# Side-chain mutations in a nanobody against a YlxR domain-containing protein

The surface covered by this nanobody was a mostly helical patch on a YlxR domain-containing protein from the Terrabacteria group. One helical stretch presented a methionine among polar and charged side chains. Another presented tyrosines and a glycine, flanked by acidic residues and a lysine, and led into the loop at the end of the chain.

The target sequence: MKAKKVPLRQCIGCMEGKPKKELIRIVRTPDGEIKIDRTGKAAGRGAYLCDCMECLNKAQKKKALNRAFQQDIGDEIYGKLYEELKNNG

The starting nanobody: QLQLVESGGGLVQPGGSLRLSCEASGFTSGIDNVYWYRQAPGKQRELVAFIDSNGRTYYADSVKGRFTISRDNAKNTVYLQMNSLRPEDTAIYYCVTVAEVNGKSENYWGKGTPVTVSS

Predicted complex (target, then binder):
């Protein structure tokens, strides 16, 4: 039996399981806006990502957000996401 | 060896123009997305623009209509044409790409090219 349980989420870029606190959440709000949710409490469907351009780039190349949100994700949305990254990681 | 080299920075008067180049070497498959970031003294690094492998572009609001990013895939080079320059554009400009090396995605930053717009 493992010594402790840590809530993990999978980064949609690198596919590694990481503690939820080490990830940022990308959310599609009920209004259909796609943005970074640093609180983890925004309403809507979410996906998790490392706060770094490497993981966003990998997710973009493999269309991971398209699958997570079941819609096409255009370059303008990715541009806003890249602007919001802190690259902490 | 994977390397990005920026060039074209310098001192220019407000309203002037500069063209930055970012030449990639050592990338056997070519380069994918290329990003221009800038960092002014005492400020956070900020995204200026990017271009994907298909030539699609994004611009930060602060530079829309004044800056144009383009690429020449045959030369593995990306350009940033900067027109109508303002003192607030003064910064070190970096080109950046992401590439996979030994199964890991890594970002690659150039050394930066300084741009000074004197008032």

Every effect reported here rests on an interface score from a structure prediction model, so structures and outcomes alike were computed rather than measured. Residues are numbered sequentially along each chain, without an antibody numbering scheme. Each mutant was made from, and compared with, the best design so far, called the reference. At first this was the starting nanobody.

## Asn107 to Tyr

Changing Asn107 to Tyr, in the nanobody's CDR3 loop, was predicted to destabilize the complex severely. The asparagine had rested against the target's Met53 and Glu54 and formed a hydrogen bond with Glu54. The mutant could not be placed reliably on the target, so its contacts were unknown, but an aromatic ring may have been too large for a spot so close to the helix.

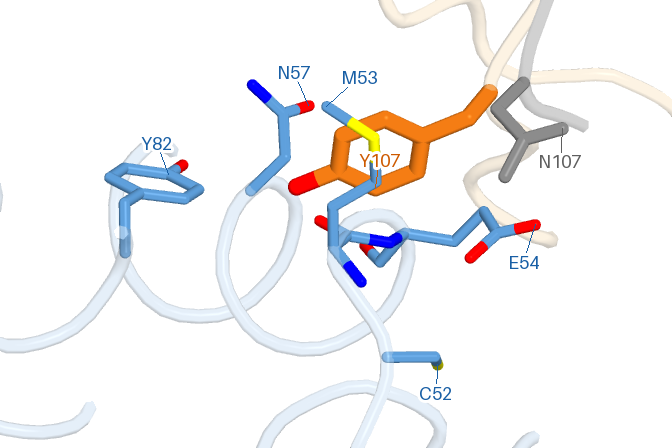
Asn107 to Tyr laid onto the reference pose, with the old side chain in gray, the new one in orange and target residues, including Met53, Glu54 and Asn57, in blue. Throughout, dashed lines are the polar contacts of just the one model drawn; a bond that most other predictions lack is treated as absent in the text.

## Asp32 to Glu

With Asp32 changed to Glu in CDR1, predicted affinity was far lower. The aspartate had formed a salt bridge with the target's Lys61. Glutamate keeps that negative charge and adds only a methylene group, yet the model found no convincing arrangement for the complex. The contacts did not explain so large a loss.

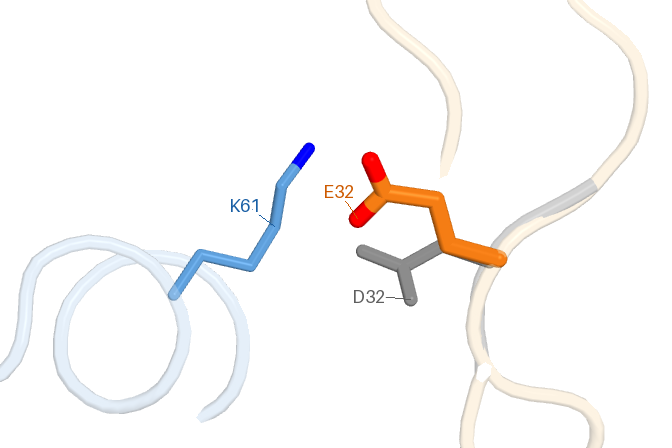
Asp32 to Glu, overlaid on the reference pose beside the target's Lys61.

## Tyr35 to Asn

The CDR1 mutant Tyr35 to Asn was far inferior by the score. Tyrosine had done double duty, lying against the target's Met53 and Tyr82 while hydrogen bonding to Asn57 and Tyr82. No dependable pose emerged for the mutant. Asparagine can form hydrogen bonds too, but it probably lacked both the reach and the broad nonpolar face of the ring.

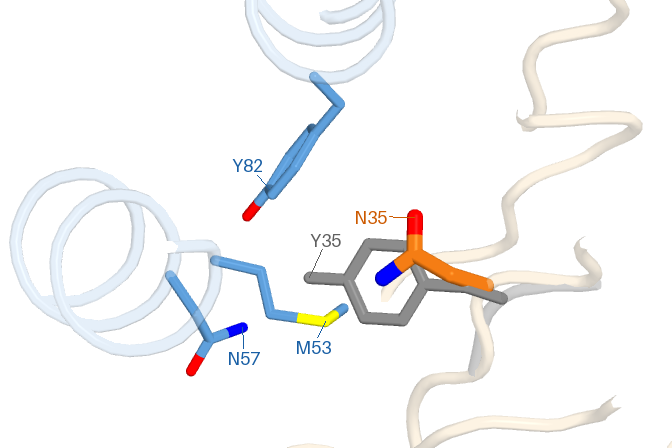
Tyr35 to Asn on the reference pose, with the target's Met53, Asn57 and Tyr82.

## Val98 to His

Mutating Val98 to His in CDR3 was expected to reduce affinity sharply. Valine had nestled among the target's Met53, Glu54 and Asn57, and with histidine the binder's position became uncertain. A larger, more polar ring was plausibly a poor match for a space occupied by a compact hydrocarbon side chain.

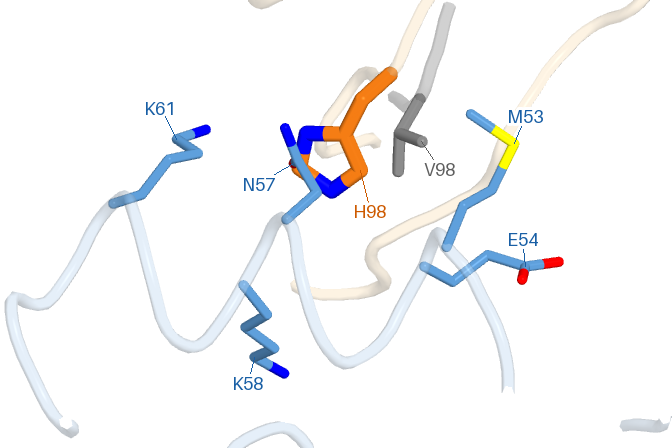
Val98 to His, superimposed on the reference pose near the target's Met53, Glu54, Asn57, Lys58 and Lys61.

## Val98 to Ala

The Val98 to Ala mutant had a much lower predicted affinity as well, and its modelled pose was unreliable. Alanine is unlikely to crowd anything, but it lacks the branches with which valine had reached the target's Met53, Glu54 and Asn57. Together with the histidine result, this suggested that the position needed filling with a side chain of about valine's size.

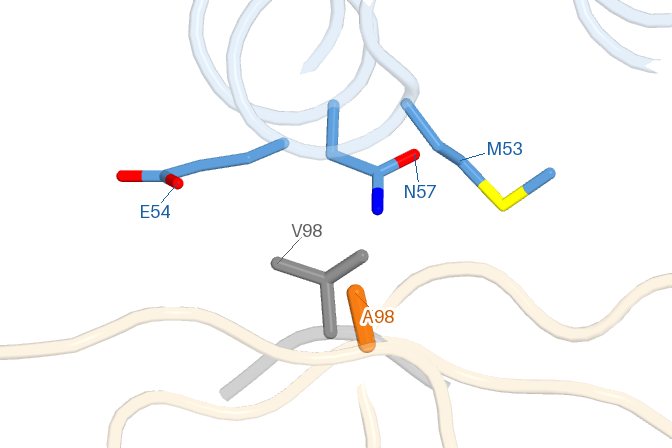
Val98 to Ala, with Met53, Glu54 and Asn57 of the target.

## Asn107 to Trp

Changing Asn107 to Trp gave a mutant that was greatly inferior by the score. The small amide next to the target's Met53 and Glu54 gave way to the largest side chain available, and the model could no longer settle on a placement. As with tyrosine, excess bulk was the likely problem.

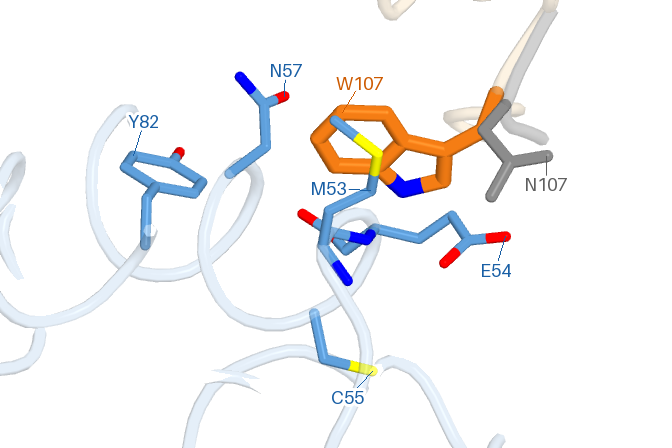
Asn107 to Trp, laid onto the reference pose near the target's Met53, Glu54, Asn57 and Tyr82.

## Tyr58 to Lys

In CDR2, Tyr58 to Lys was predicted to destabilize the complex strongly. The tyrosine had stretched across the target's Glu76, Gly79 and Glu83, with a hydrogen bond to Glu83. Lysine might seem a natural partner for those glutamates, but the mutant had no trustworthy pose. Glycine leaves a flat, open spot on a helix, and covering it with a ring may have mattered more than matching the nearby charge.

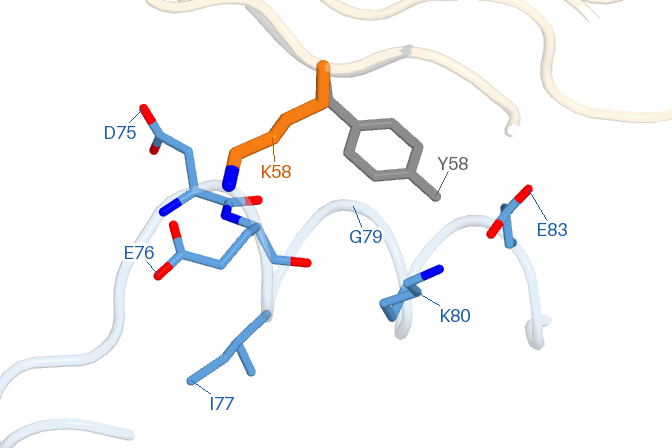
Tyr58 to Lys on the reference pose, with target residues including Glu76, Gly79 and Glu83.

## Glu106 to Arg

Changing Glu106 to Arg in CDR3 was expected to enhance affinity, and this mutant became the reference. Both the old and the new side chain only grazed the target's Glu54. Replacing a negative charge with a positive one near that glutamate may have eased repulsion, even without a salt bridge.

Contacts also moved elsewhere. In the binder's framework, Tyr37 came to touch the target's Met53 and Trp109 met its Asn88, while the binder's Asn107 lost contact with Met53. The benefit could therefore have been partly indirect.

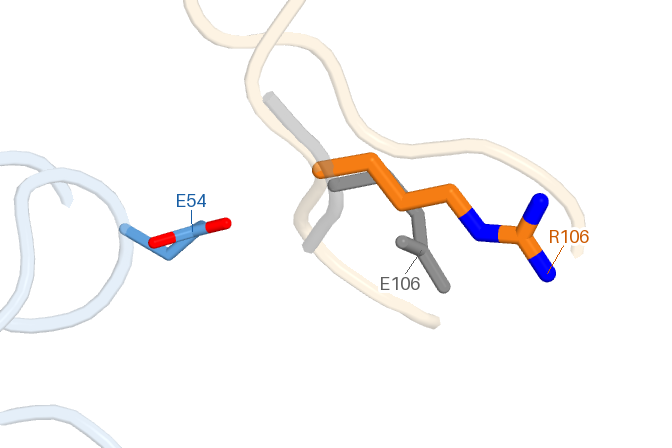
Glu106 to Arg beside the target's Glu54.

## Tyr35 to Val

Predicted affinity was lower for Tyr35 to Val than for the reference, which now carried Arg106. Valine still touched the target's Tyr82, but gave up the contact with Met53 and the hydrogen bonds to Asn57 and Tyr82.

Neighbors on the binder partly stepped in: Asn33 formed hydrogen bonds to the target's Asn57 and Tyr82, and Tyr37 bonded to the backbone of Tyr82. Farther off, the binder's Asp61 and Lys64 lost their salt bridges to the target's Lys80 and Glu76, respectively, although its Asp52 also moved clear of the like-charged target residue Asp75. Apparently these adjustments could not make up for the tyrosine.

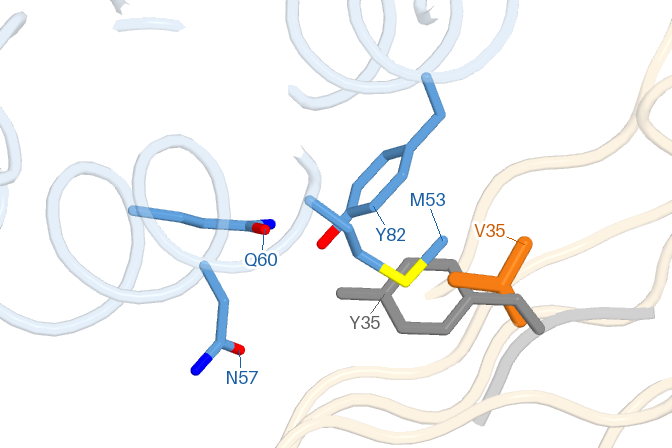
Tyr35 to Val, with the target's Met53, Asn57, Gln60 and Tyr82.

## Asn33 to Gly

The CDR1 mutation Asn33 to Gly was expected to reduce affinity greatly. The asparagine had formed a hydrogen bond with the target's Gln60, and without it the binder could not be positioned with confidence. Glycine removes the amide and also loosens the backbone, and either change might have contributed.

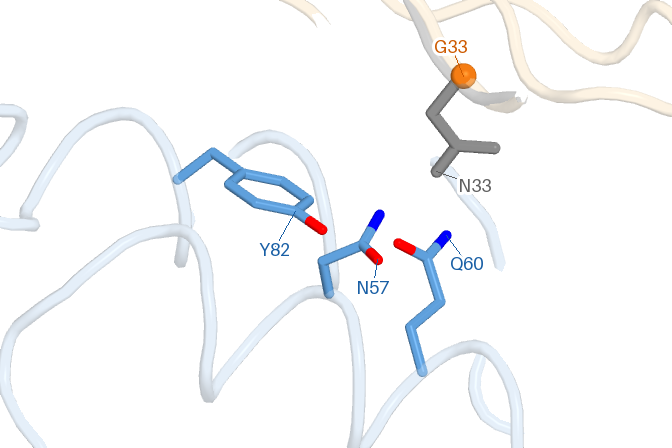
Asn33 to Gly, overlaid on the reference pose with the target's Asn57, Gln60 and Tyr82.

## Asn107 to Ala

The Asn107 to Ala mutant was superior by the score, so Ala107 joined Arg106 in the reference. Just before the change, the asparagine had touched and hydrogen bonded to the target's Glu54. Alanine sat against both Glu54 and Met53, and bonded to Glu54 through its backbone, so no polar side chain was needed for that link.

The gain came even though the binder's Asp61 ended up near another negative charge, the target's Glu76. Considered alongside tyrosine and tryptophan, alanine suggested that a small residue let this part of CDR3 lie close to the helix.

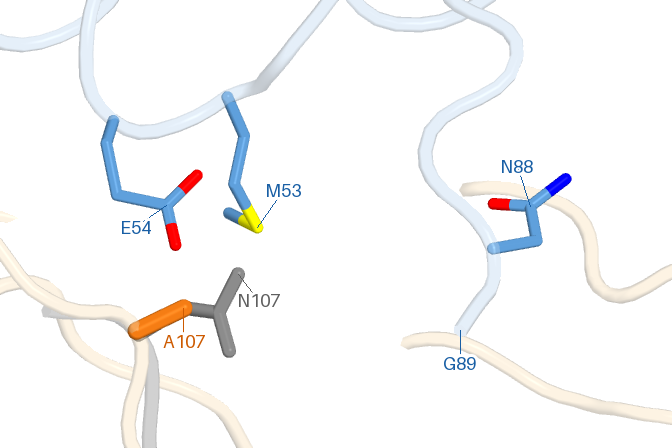
Asn107 to Ala, with Met53, Glu54, Asn88 and Gly89 of the target.

## Ser105 to Thr

Mutating Ser105 to Thr in CDR3 was predicted to destabilize the complex. Serine had leaned on the target's Glu54, and threonine reached Lys58 as well. However, the binder's Glu100 lost its salt bridge with that lysine, and its Val98 and Ala107 lost touch with the target's Glu54 and Met53, respectively. The added methyl group seemed to gain a local contact at the expense of the rest of the loop.

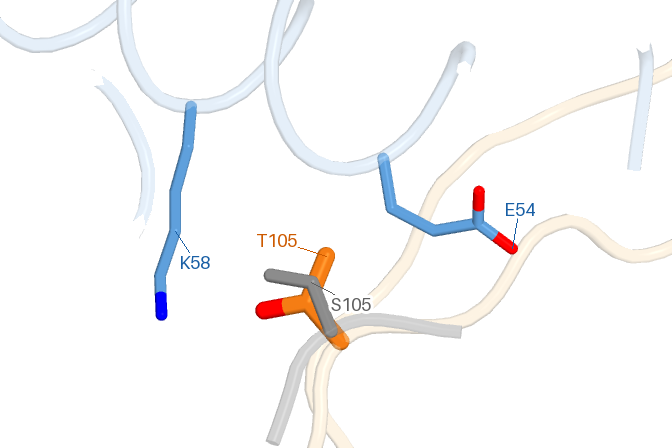
Ser105 to Thr next to the target's Glu54 and Lys58.

## Tyr58 to Lys, with Arg106 and Ala107

Made on the updated reference, Tyr58 to Lys was again far inferior by the score. The tyrosine had still been covering the target's Glu76, Gly79 and Glu83, and the lysine mutant again lacked a credible pose. The CDR3 mutations had evidently not made this CDR2 contact dispensable.

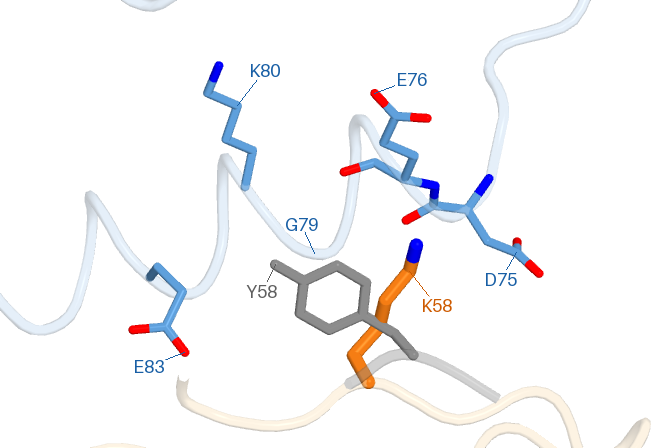
Tyr58 to Lys, with the target's Asp75, Glu76, Gly79, Lys80 and Glu83.

## Tyr58 to Asn

With Tyr58 changed to Asn, predicted affinity was much lower, and the binder's placement was uncertain. A short amide probably could not both span the target's Gly79 and reach Glu83 for a hydrogen bond, as tyrosine had. Since charged and neutral replacements fared alike, losing the tyrosine was the simplest shared explanation.

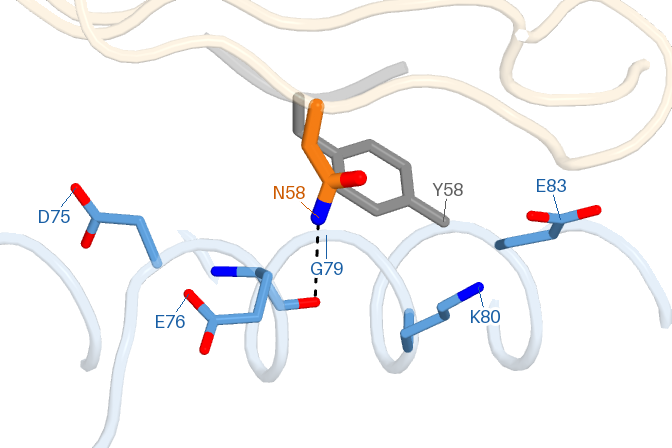
Tyr58 to Asn, shown with target residues including Glu76, Gly79 and Glu83.

## Arg56 to Gly

The CDR2 mutation Arg56 to Gly was predicted to stabilize the complex, and it was carried forward with Arg106 and Ala107. The arginine had formed a salt bridge with the target's Asp75 in the starting design, but by this stage merely rested against it. Glycine hardly reached Asp75, and the unfavorable approach of the binder's Asp61 to the target's Glu76 disappeared.

Removing a positive charge beside an acidic residue would usually look costly. Here the arginine may have been contributing little, while glycine perhaps allowed the loop to sit more comfortably.

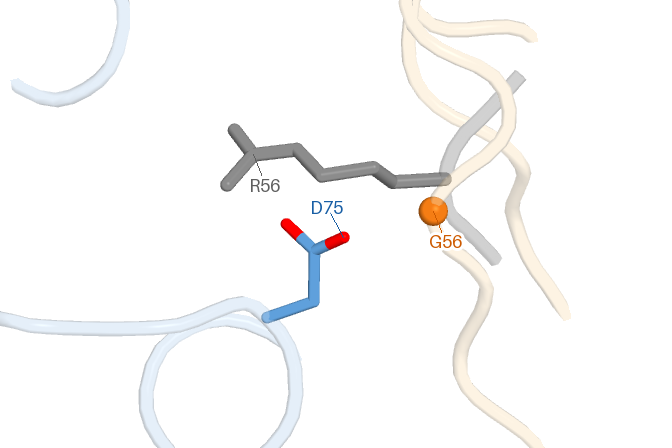
Arg56 to Gly beside the target's Asp75.

## Ser105 to Lys

Changing Ser105 to Lys was expected to reduce affinity by a wide margin. Although serine had been touching the target's Glu54, lysine did not pair with that glutamate. The binder shifted, leaving the lysine just brushing the target's Glu83. The binder's Val98 came away from Met53 and Glu54 on the target, and its Leu47 traded the target's Gly79 for Tyr82. As with threonine, a side chain larger than serine appeared to unseat neighboring CDR3 contacts.

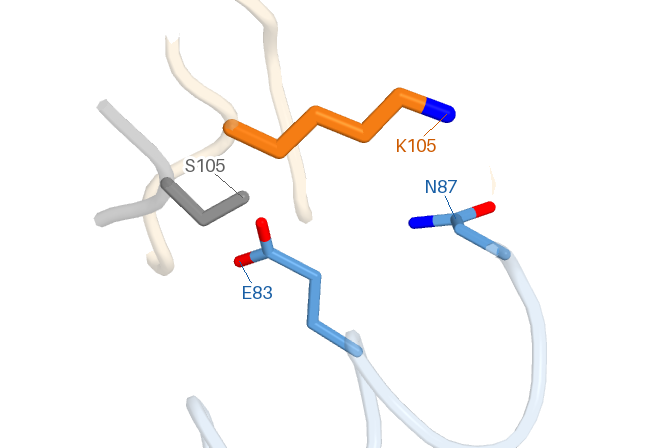
Ser105 to Lys, with the previous binder laid onto the new pose near the target's Glu83 and Asn87.

## Asp32 to Glu, with Gly56, Arg106 and Ala107

On this reference, Asp32 to Glu left predicted affinity essentially unchanged, and Asp32 was retained. Glutamate lay against the target's Lys61 and formed a salt bridge with it, just as aspartate had. The same mutation had been very damaging in the starting design, so its effect depended on the background. Possibly the improved interface was better able to absorb a small change in length.

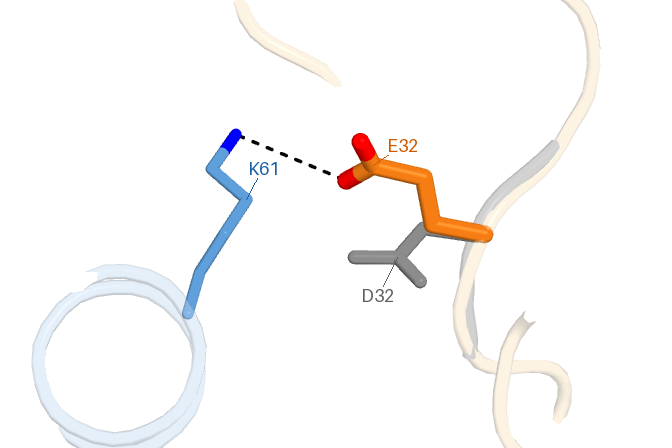
Asp32 to Glu next to Lys61 of the target.

## Val98 to Gly

The Val98 to Gly mutation was predicted to destabilize the complex drastically. Valine's contacts with the target's Met53, Glu54 and Asn57 vanished, and the binder adopted a different pose, in which Gly98 formed a hydrogen bond from backbone to backbone with the target's Val6. Like alanine and histidine, glycine pointed to valine as an anchor for the original binding mode.

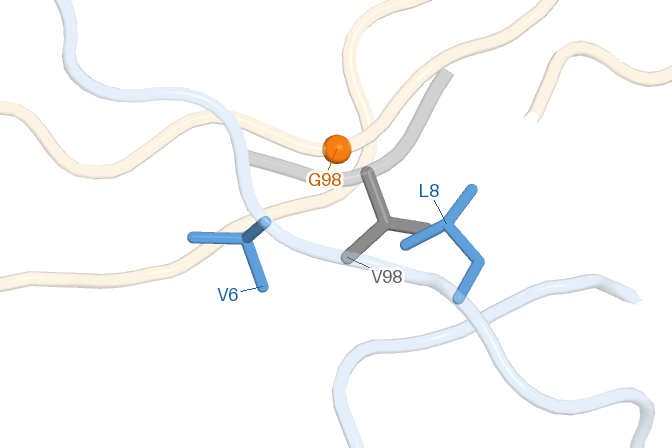
Val98 to Gly, with the previous binder laid onto the new pose beside the target's Val6 and Leu8.

## Arg56 to Gly, Glu106 to Arg and Asn107 to Ala together

The best design in the series combined Arg56 to Gly, Glu106 to Arg and Asn107 to Ala. It was far superior to the starting nanobody by the score, and its interface was modelled with confidence.

Its sequence: QLQLVESGGGLVQPGGSLRLSCEASGFTSGIDNVYWYRQAPGKQRELVAFIDSNGGTYYADSVKGRFTISRDNAKNTVYLQMNSLRPEDTAIYYCVTVAEVNGKSRAYWGKGTPVTVSS

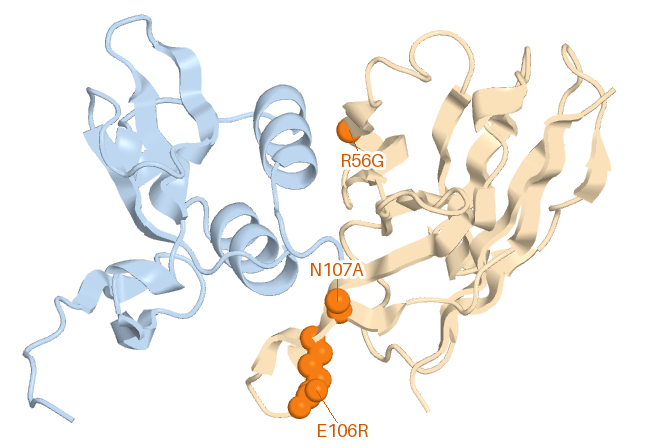
The whole final complex, with the target in pale blue, the binder in pale orange and the side chains that differ from the start as orange spheres.

## What this target wants from a binder

The predictions favored an interface carried by the binder's Tyr35, Tyr58 and Val98. Position 35 called for a ring with a hydrogen-bonding tip, able to engage the target's Met53, Asn57 and Tyr82. Position 58 needed the same chemistry to cover the target's Gly79 and reach Glu83. Position 98 did best with a compact, branched, nonpolar side chain against the target's Met53, Glu54 and Asn57. Every replacement tried at these positions lowered predicted affinity.

Around that core, the predictions favored the binder's Asn33 facing the target's Gln60, and an acidic residue at position 32 facing Lys61, with aspartate the safer choice. Near the target's Glu54, they preferred small residues at binder positions 105 and 107, and arginine over glutamate at 106. Position 56 needed no side chain.

Other binder residues supported the final model but were never varied, so their importance remained untested. Leu47 and Phe50 lay along the target helix around Gly79, Val96 touched its Met53, and Tyr37 and Trp109 met its terminal loop at Asn88. The binder's Asp61 and Glu100 formed salt bridges with the target's Lys80 and Lys58, respectively.

The predictions argued against adding bulk at binder positions 105 and 107, against shrinking or enlarging Val98, and against giving up Asn33, Tyr35 or Tyr58. They also gave no support to placing a lysine simply because the nearby target surface was acidic: at positions 58 and 105, fit appeared to count for more than charge.